# Side-chain swaps in a minibinder against a LAGLIDADG domain-containing protein

The surface covered by the binder comprised several β-strands, a helix and neighbouring loops, with nonpolar side chains lying among charged and polar ones. It belonged to a bacterial homing endonuclease LAGLIDADG domain-containing protein, and the sequence used may represent one domain of it.

Target: MIMWTVVYMAQSKDVANQLQELLSNEGILVKLRPISKNHENNDNYFEVLVPEAEVEEAHSVIIETGY

Starting design, a helical minibinder of 94 residues: SIIEVLEEYVKLVKESKNEEELEALKKRYIAYYIAVVRLNAAILEFLEENPGEISEETDERIIDAIHNIYQRMQNILALFAKRKKELRREAEAQ

A model of the two together, with the target as the first chain:
């Protein structure tokens, strides 16, 4: 069973999709999970999740790319 | 509080004296990071499962606070990377 953890909370789906592609290209499994910001605005945060074993590598990729 | 613990980690990273101390500190930090993520996940699950128990305003403030915590935690990992480079340069100069 994979234990998942959040490595980024993206403010838009576009950013979440970019991070998912970036991390997947590095061979890191990624899940996205929407979190509602506001009931009225259809705005969501998107949690970007990776396996706990990949946290350090995922963060290195995110930092290096400048997110 | 979580914020106070994160601020202490900022201080400890900056005060680390060598790569061995920094690496040991990073292992402790990653364990804490995962614990905070699990707590935040439980909070978010509670909010999803109990609509109407908390005002929309309070719900939004909780989610924004969680976002702020994630940003702070990511910034600390960047600080670990920065400190490692500093310590390597200091070791090479000696």
């Amino acid at each position: 069973m994979i234990m998942w953890t959040v490595v980024y909370m993206a403010q838009s789906k576009d950013v979440a999709n970019q991070l998912q592609e970036l991390l997947s290209n590095e061979g890191i499994l990624v899940k996205l999970r929407p979190i509602s910001k506001n009931h009225e605005n259809n705005d969501n945060y998107f949690e970007v999740l990776v396996p706990e074993a990949e946290v350090e590598e995922a963060h290195s990729v995110i930092i290096e790319t400048g997110y | 509080s979580i914020i106070e613990v994160l601020e202490e980690y900022v201080k400890l990273v900056k005060e680390s004296k060598n790569e061995e101390e920094l690496e040991a500190l990073k292992k402790r930090y990653i364990a804490y990071y995962i614990a905070v993520v699990r707590l935040n996940a439980a909070i978010l699950e509670f909010l999803e499962e109990n609509p109407g128990e908390i005002s929309e305003e309070t719900d939004e403030r909780i989610i924004d606070a969680i976002h702020n915590i994630y940003q702070r935690m990511q910034n600390i990992l960047a600080l670990f990377a920065k400190r490692k480079k500093e310590l390597r340069r200091e070791a090479e100069a000696q």

All structures and outcomes were computed, and none was measured experimentally. Each variant carried one swap in the binder and was compared with the reference, meaning the best design up to that point.

## Asp59→Arg

Asp59→Arg, in the binder's third helix, gave a large predicted gain and became the reference. The starting design could not be placed reliably on the target. In the variant, Arg59 hydrogen-bonded to the backbone of target Ser36 and to target His39, and also lay against that histidine. Arginine's length and hydrogen-bond donors probably let it secure this strand and loop as a short aspartate could not.

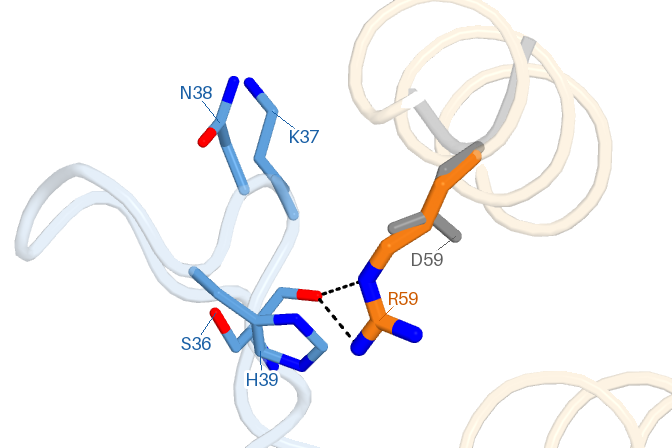
Binder Asp59→Arg, with the old side chain in gray, the new one in orange, and target Ser36, Lys37, Asn38 and His39 in blue. Only one of the repeated predictions is pictured each time, with dashes for its possible hydrogen bonds; the description keeps to bonds found in a majority of the models.

## His67→Val

With His67→Val, further along helix 3, the modelled interaction got weaker, so histidine stayed. It had packed against target Met9, Gln11 and Tyr45 and hydrogen-bonded to the Met9 backbone. Valine kept only the packing on Met9 and Tyr45, suggesting that this site suited the larger, polar ring.

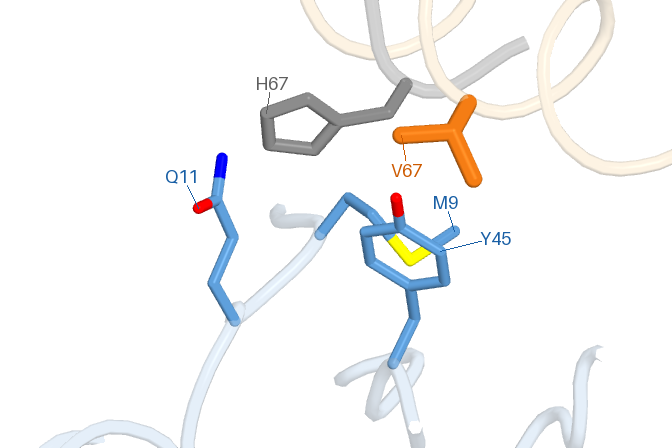
Binder His67→Val beside target Met9, Gln11 and Tyr45.

## Gln74→His

Gln74→His, in helix 3, was predicted to be helpful and was carried forward. Both residues hydrogen-bonded to target His59, but histidine also packed against target His59 and Ile62. Elsewhere, binder Lys26 gained a salt bridge with target Glu56, and binder Ala78 met target Ile63. The ring may have seated the binder more snugly along the target helix.

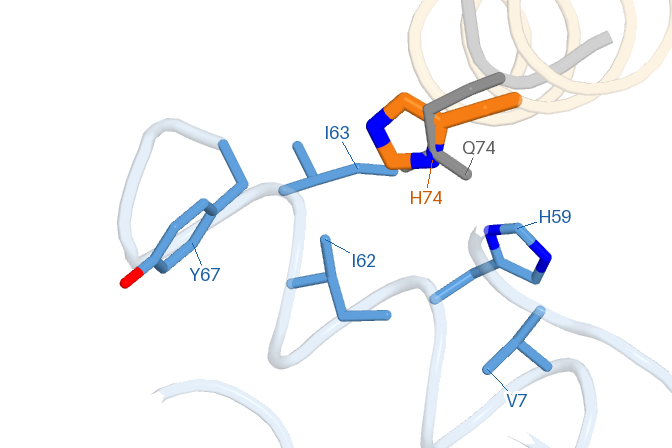
Binder Gln74→His with target His59, Ile62, Ile63 and Tyr67.

## Asp64→Asn

Asp64→Asn left predicted binding about the same and was not kept. This helix 3 residue lost its salt bridge with target Lys37 but retained its hydrogen bond to target Tyr45, so the charge appeared dispensable.

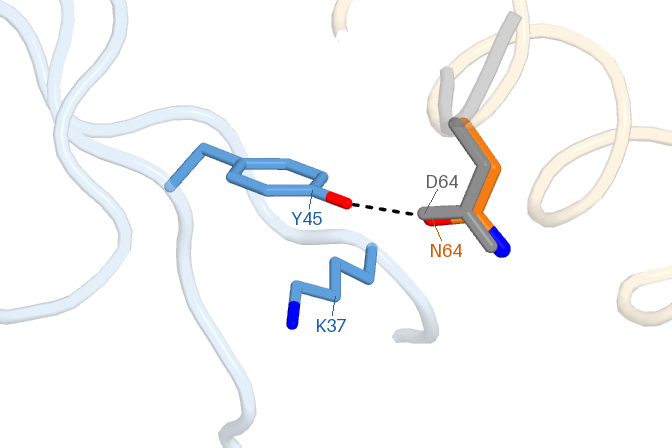
Binder Asp64→Asn near target Lys37 and Tyr45.

## His74→Glu

His74→Glu brought a large predicted loss, and the reference stood. Histidine had engaged target His59 and Ile62, whereas the glutamate variant had no dependable docking arrangement from which to read contacts. Since neutral glutamine had been workable here, a negative charge near the nonpolar part of the target helix was a plausible cause.

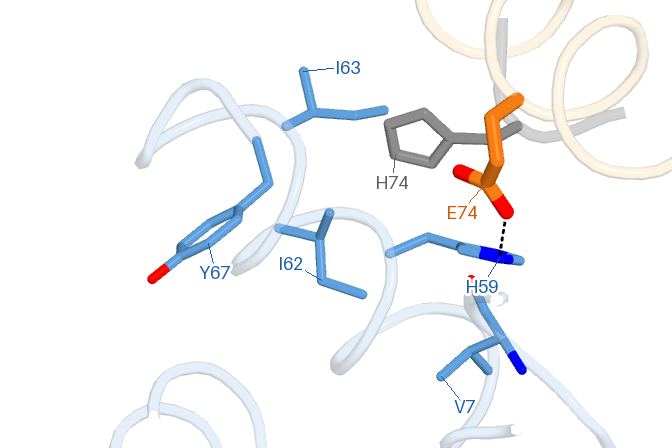
Binder His74→Glu with target His59, Ile62, Ile63 and Tyr67.

## Gln71→Ser

Gln71→Ser, in helix 3, was predicted to be harmless but offered no advantage and was set aside. Glutamine had only grazed target Tyr8, and serine made no lasting contact, so there was apparently little to lose.

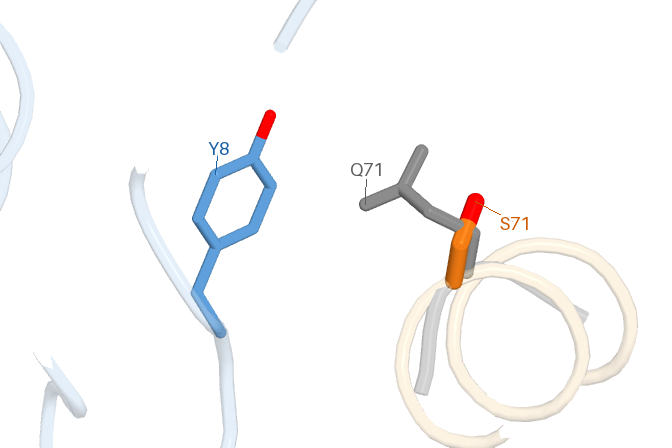
Binder Gln71→Ser near target Tyr8.

## Ile63→Ser

The Ile63→Ser variant was predicted to bind far more weakly and was dropped. From helix 3, binder Ile63 had rested on target Ile35, Lys37 and Tyr45. Serine reached only Tyr45, and the salt bridge from binder Asp64 to target Lys37 also disappeared. Because Asp64→Asn had shed that bridge harmlessly, lost nonpolar packing was the likelier explanation.

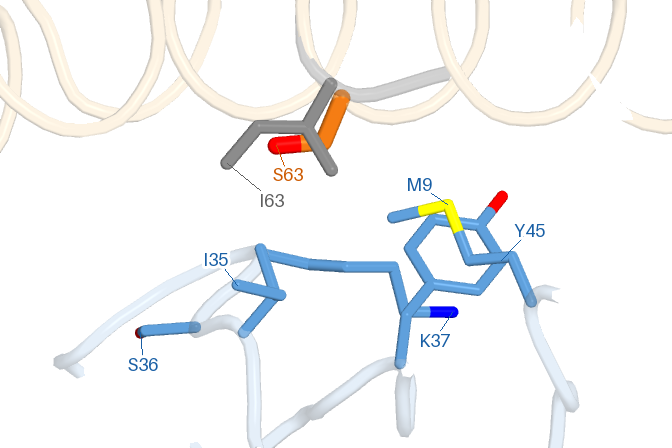
Binder Ile63→Ser among target Met9, Ile35, Lys37 and Tyr45.

## Glu60→Arg

Glu60→Arg, in helix 3, made little difference to the modelled interaction, and glutamate remained. It had lain against target Lys37, close to the like-charged target Asp43, while arginine hardly reached Lys37. Binder Ile63 and Asp64 also lost contacts with that lysine, and binder Glu56 lost its bond to the backbone of target His39. Relief of charge repulsion may have offset these losses.

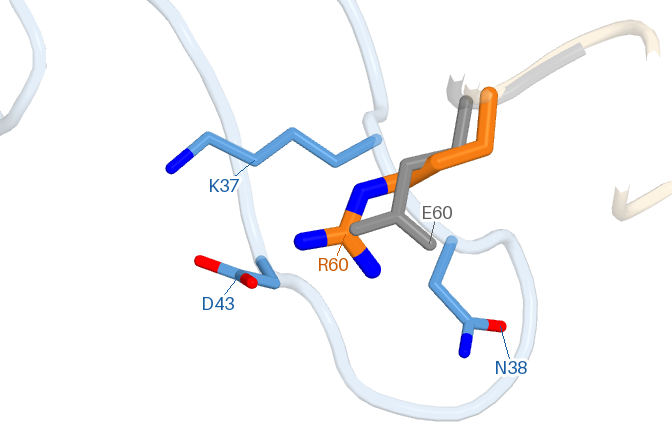
Binder Glu60→Arg beside target Lys37, Asn38 and Asp43.

## Ala78→Lys

Ala78→Lys, in helix 3, was expected to enhance affinity and entered the reference. Lysine preserved alanine's packing on target Ile63 and added a hydrogen bond to the backbone of Tyr67, the last residue of the target sequence. Binder His74 gained packing on that tyrosine too. This extra reach seemed to outweigh the contacts lost between binder Lys26 and target Glu56, and between binder Ile34 and target Glu52.

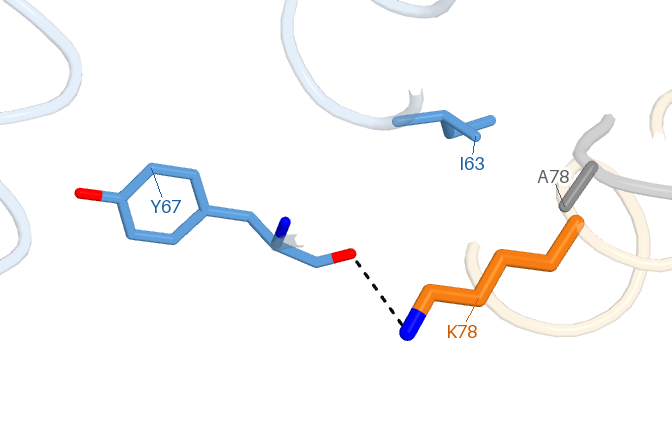
Binder Ala78→Lys with target Ile63 and Tyr67.

## Ile63→Glu

Ile63→Glu was predicted to be very harmful, so isoleucine was retained. It had packed on target Ile35, Lys37 and Tyr45, but with glutamate the complex could not be modelled with confidence. Together with the serine result, this suggested a need for nonpolar bulk that a nearby lysine did not override.

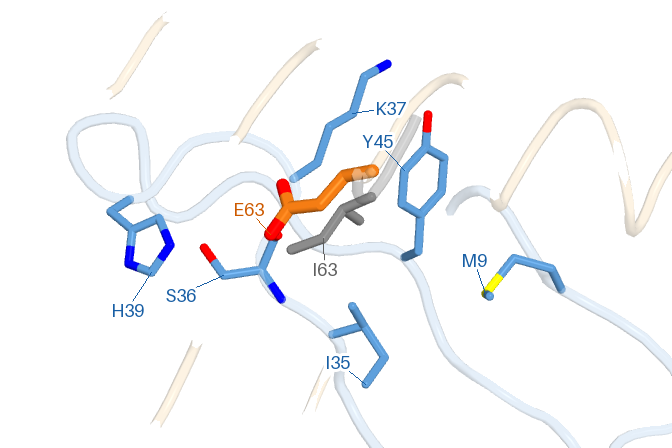
Binder Ile63→Glu among target Met9, Ile35, Lys37 and Tyr45.

## Val37→Ala

With Val37→Ala, in helix 2, the modelled interaction got stronger, and this variant became the reference. Valine had packed on target Thr5 and Val6, while alanine merely brushed Thr5, so the local contacts did not explain the gain.

The smaller side chain may have let the helix settle differently. Binder Lys27 gained a salt bridge with target Glu56, binder Tyr33 a hydrogen bond to the backbone of target Val7, and binder Ile34 packing on target Glu52. In exchange, Tyr33 lost its bond to target His59, and binder Ile30 and Lys78 lost packing on target Glu56 and Ile63, respectively.

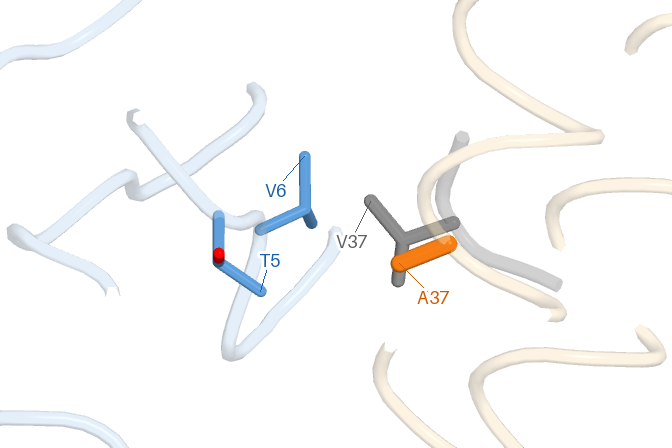
Binder Val37→Ala next to target Thr5 and Val6.

## Glu56→Gln

Glu56→Gln, in binder helix 3, produced neither a clear predicted gain nor a loss and was not adopted. Glutamate had packed on target His39 and hydrogen-bonded to its side chain and backbone. Glutamine bonded to the backbone of target Lys37 instead. Binder His67 also regained a bond to the target Met9 backbone that the reference by then lacked, perhaps balancing the exchange.

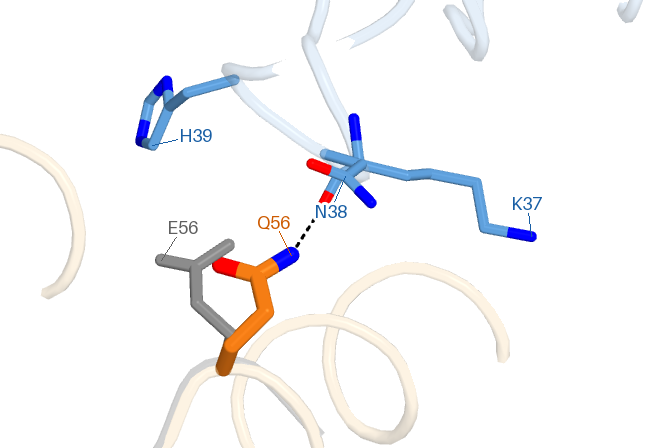
Binder Glu56→Gln beside target Lys37, Asn38 and His39.

## Leu44→Asn

The Leu44→Asn variant was predicted to bind about as tightly as the reference, which stayed in place. This helix 2 position traded packing on target Ile35 for a hydrogen bond to target Glu47, apparently an even trade.

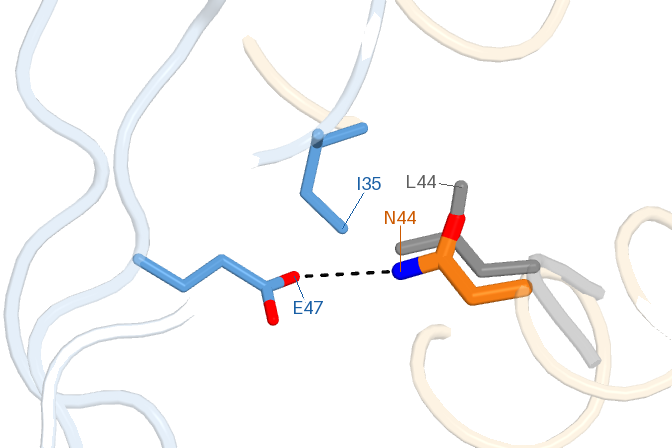
Binder Leu44→Asn with target Ile35 and Glu47.

## Lys26→Tyr

Lys26→Tyr, in helix 2, was not expected to alter affinity appreciably and was left out. Lysine had skimmed target Glu56 and Ser60. Tyrosine packed on that glutamate, as did binder Ile30, but covering a charged side chain seemed to earn little.

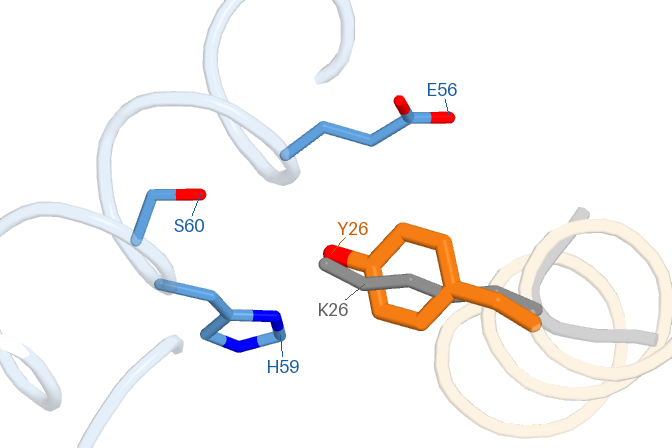
Binder Lys26→Tyr near target Glu56, His59 and Ser60.

## Leu44→Val

Leu44→Val was predicted to be neutral, and leucine stayed. The shorter valine only brushed target Ile35 and Glu47, which suggested that leucine's firmer contact with Ile35 contributed little.

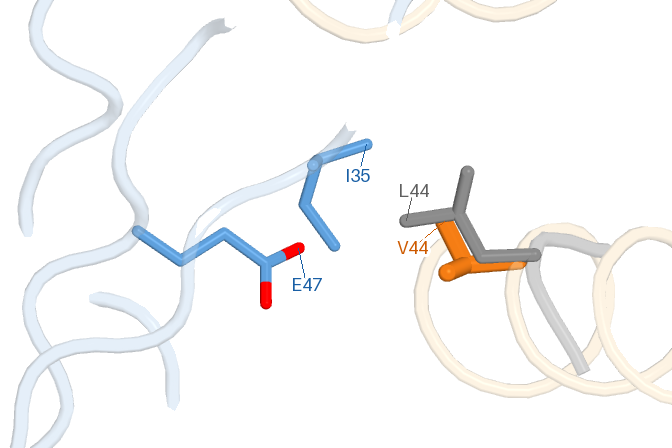
Binder Leu44→Val with target Ile35 and Glu47.

## Glu56→His

After Glu56→His, the modelled interaction was about as strong as before, and the reference was unchanged. Histidine made no persistent target contact, giving up glutamate's bonds and packing with target His39. Those contacts therefore looked optional, even without a replacement.

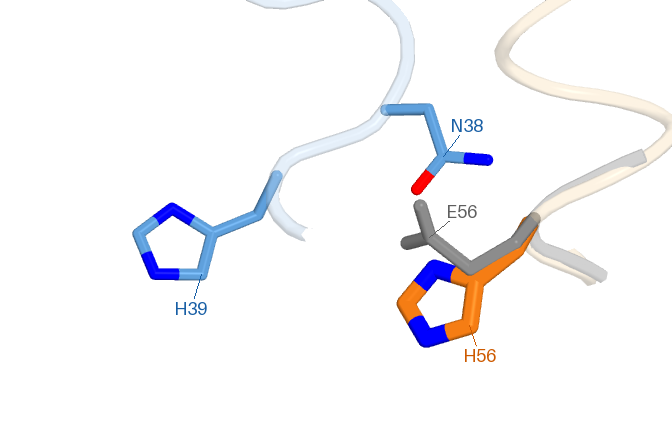
Binder Glu56→His beside target Asn38 and His39.

## Lys78→Leu

Lys78→Leu was predicted to be harmless, though not helpful, and was not kept. In this reference, lysine made only glancing contact with target Ile63 and Tyr67. Leucine packed on that isoleucine while binder His74 lost its packing on the tyrosine, and the two changes may have cancelled.

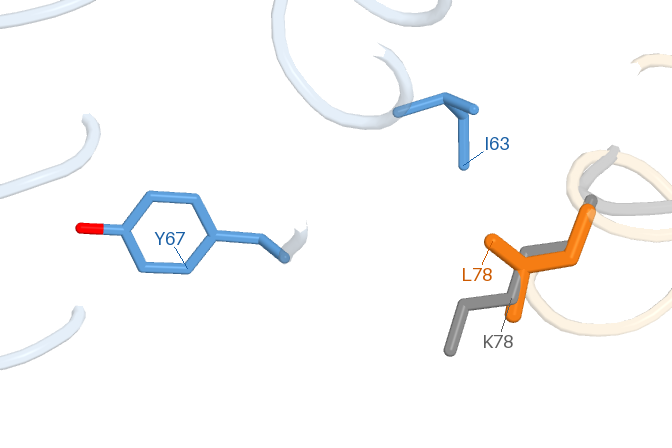
Binder Lys78→Leu with target Ile63 and Tyr67.

## Glu60→Gln

Expected affinity held steady with Glu60→Gln, so glutamate remained. Glutamine kept the packing on target Lys37 and added contact with target Asn38. With acidic, basic and neutral residues faring alike, charge seemed unimportant here.

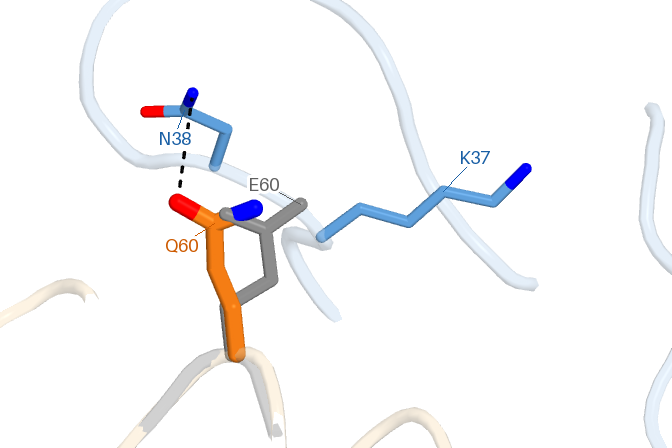
Binder Glu60→Gln next to target Lys37 and Asn38.

## Leu44→Tyr

Leu44→Tyr left predicted binding essentially level and was not carried forward. Tyrosine lay against target Ile35 as leucine had, and binder Ile63 recovered packing on target Lys37. The position appeared to accept a wide range of sizes and polarities.

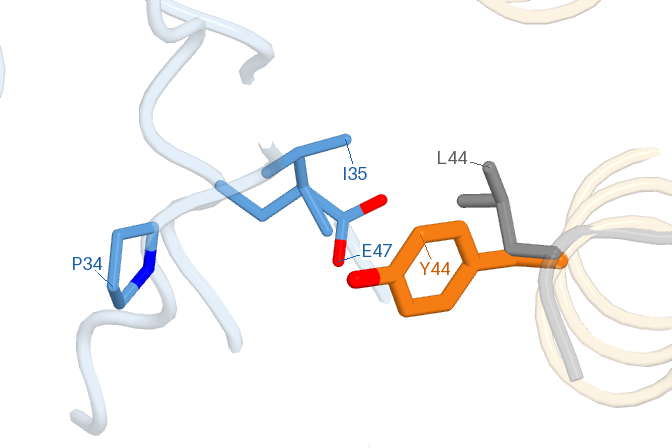
Binder Leu44→Tyr near target Pro34, Ile35 and Glu47.

## Val37→Ala + Asp59→Arg + Gln74→His + Ala78→Lys

The best design combined these four swaps. It had a confidently modelled interface and was predicted to bind far more tightly than the start.

Final design: SIIEVLEEYVKLVKESKNEEELEALKKRYIAYYIAVARLNAAILEFLEENPGEISEETRERIIDAIHNIYQRMHNILKLFAKRKKELRREAEAQ

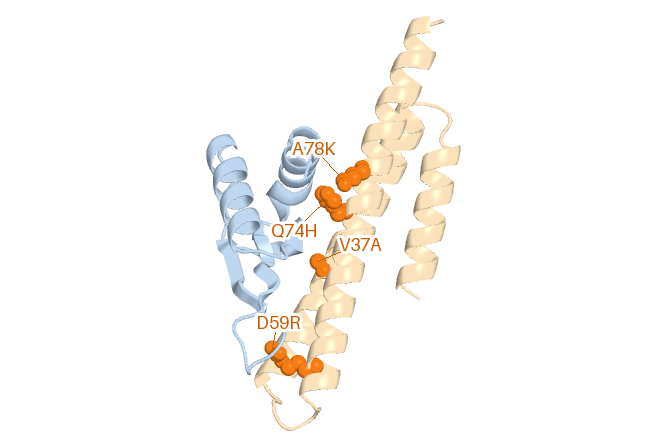
The final complex, with the target in pale blue, the binder in pale orange and the side chains that differ from the start as orange spheres.

## What the predictions favored

On the target's strands, the predictions favored nonpolar bulk at binder position 63, where isoleucine met target Ile35 and Tyr45. They preferred histidine to valine at 67, against target Met9, Gln11 and Tyr45. On either side, they favored arginine at 59, bonding to target Ser36 and His39, and histidine at 74, which in the final model contacted target Tyr8, Ile63 and Tyr67. A small residue suited position 37, and a longer one, lysine or leucine, suited 78.

Binder Tyr33, Ile34, Ile66, Tyr70 and Leu77 supplied further packing, and Lys27 and Arg38 formed salt bridges with target Glu56 and Glu52, respectively, although no swap tested their importance. Binder positions 26, 44, 56, 60, 64 and 71 tolerated the alternatives tried. The predictions argued most strongly against serine or glutamate at binder position 63, glutamate at 74 and aspartate at 59.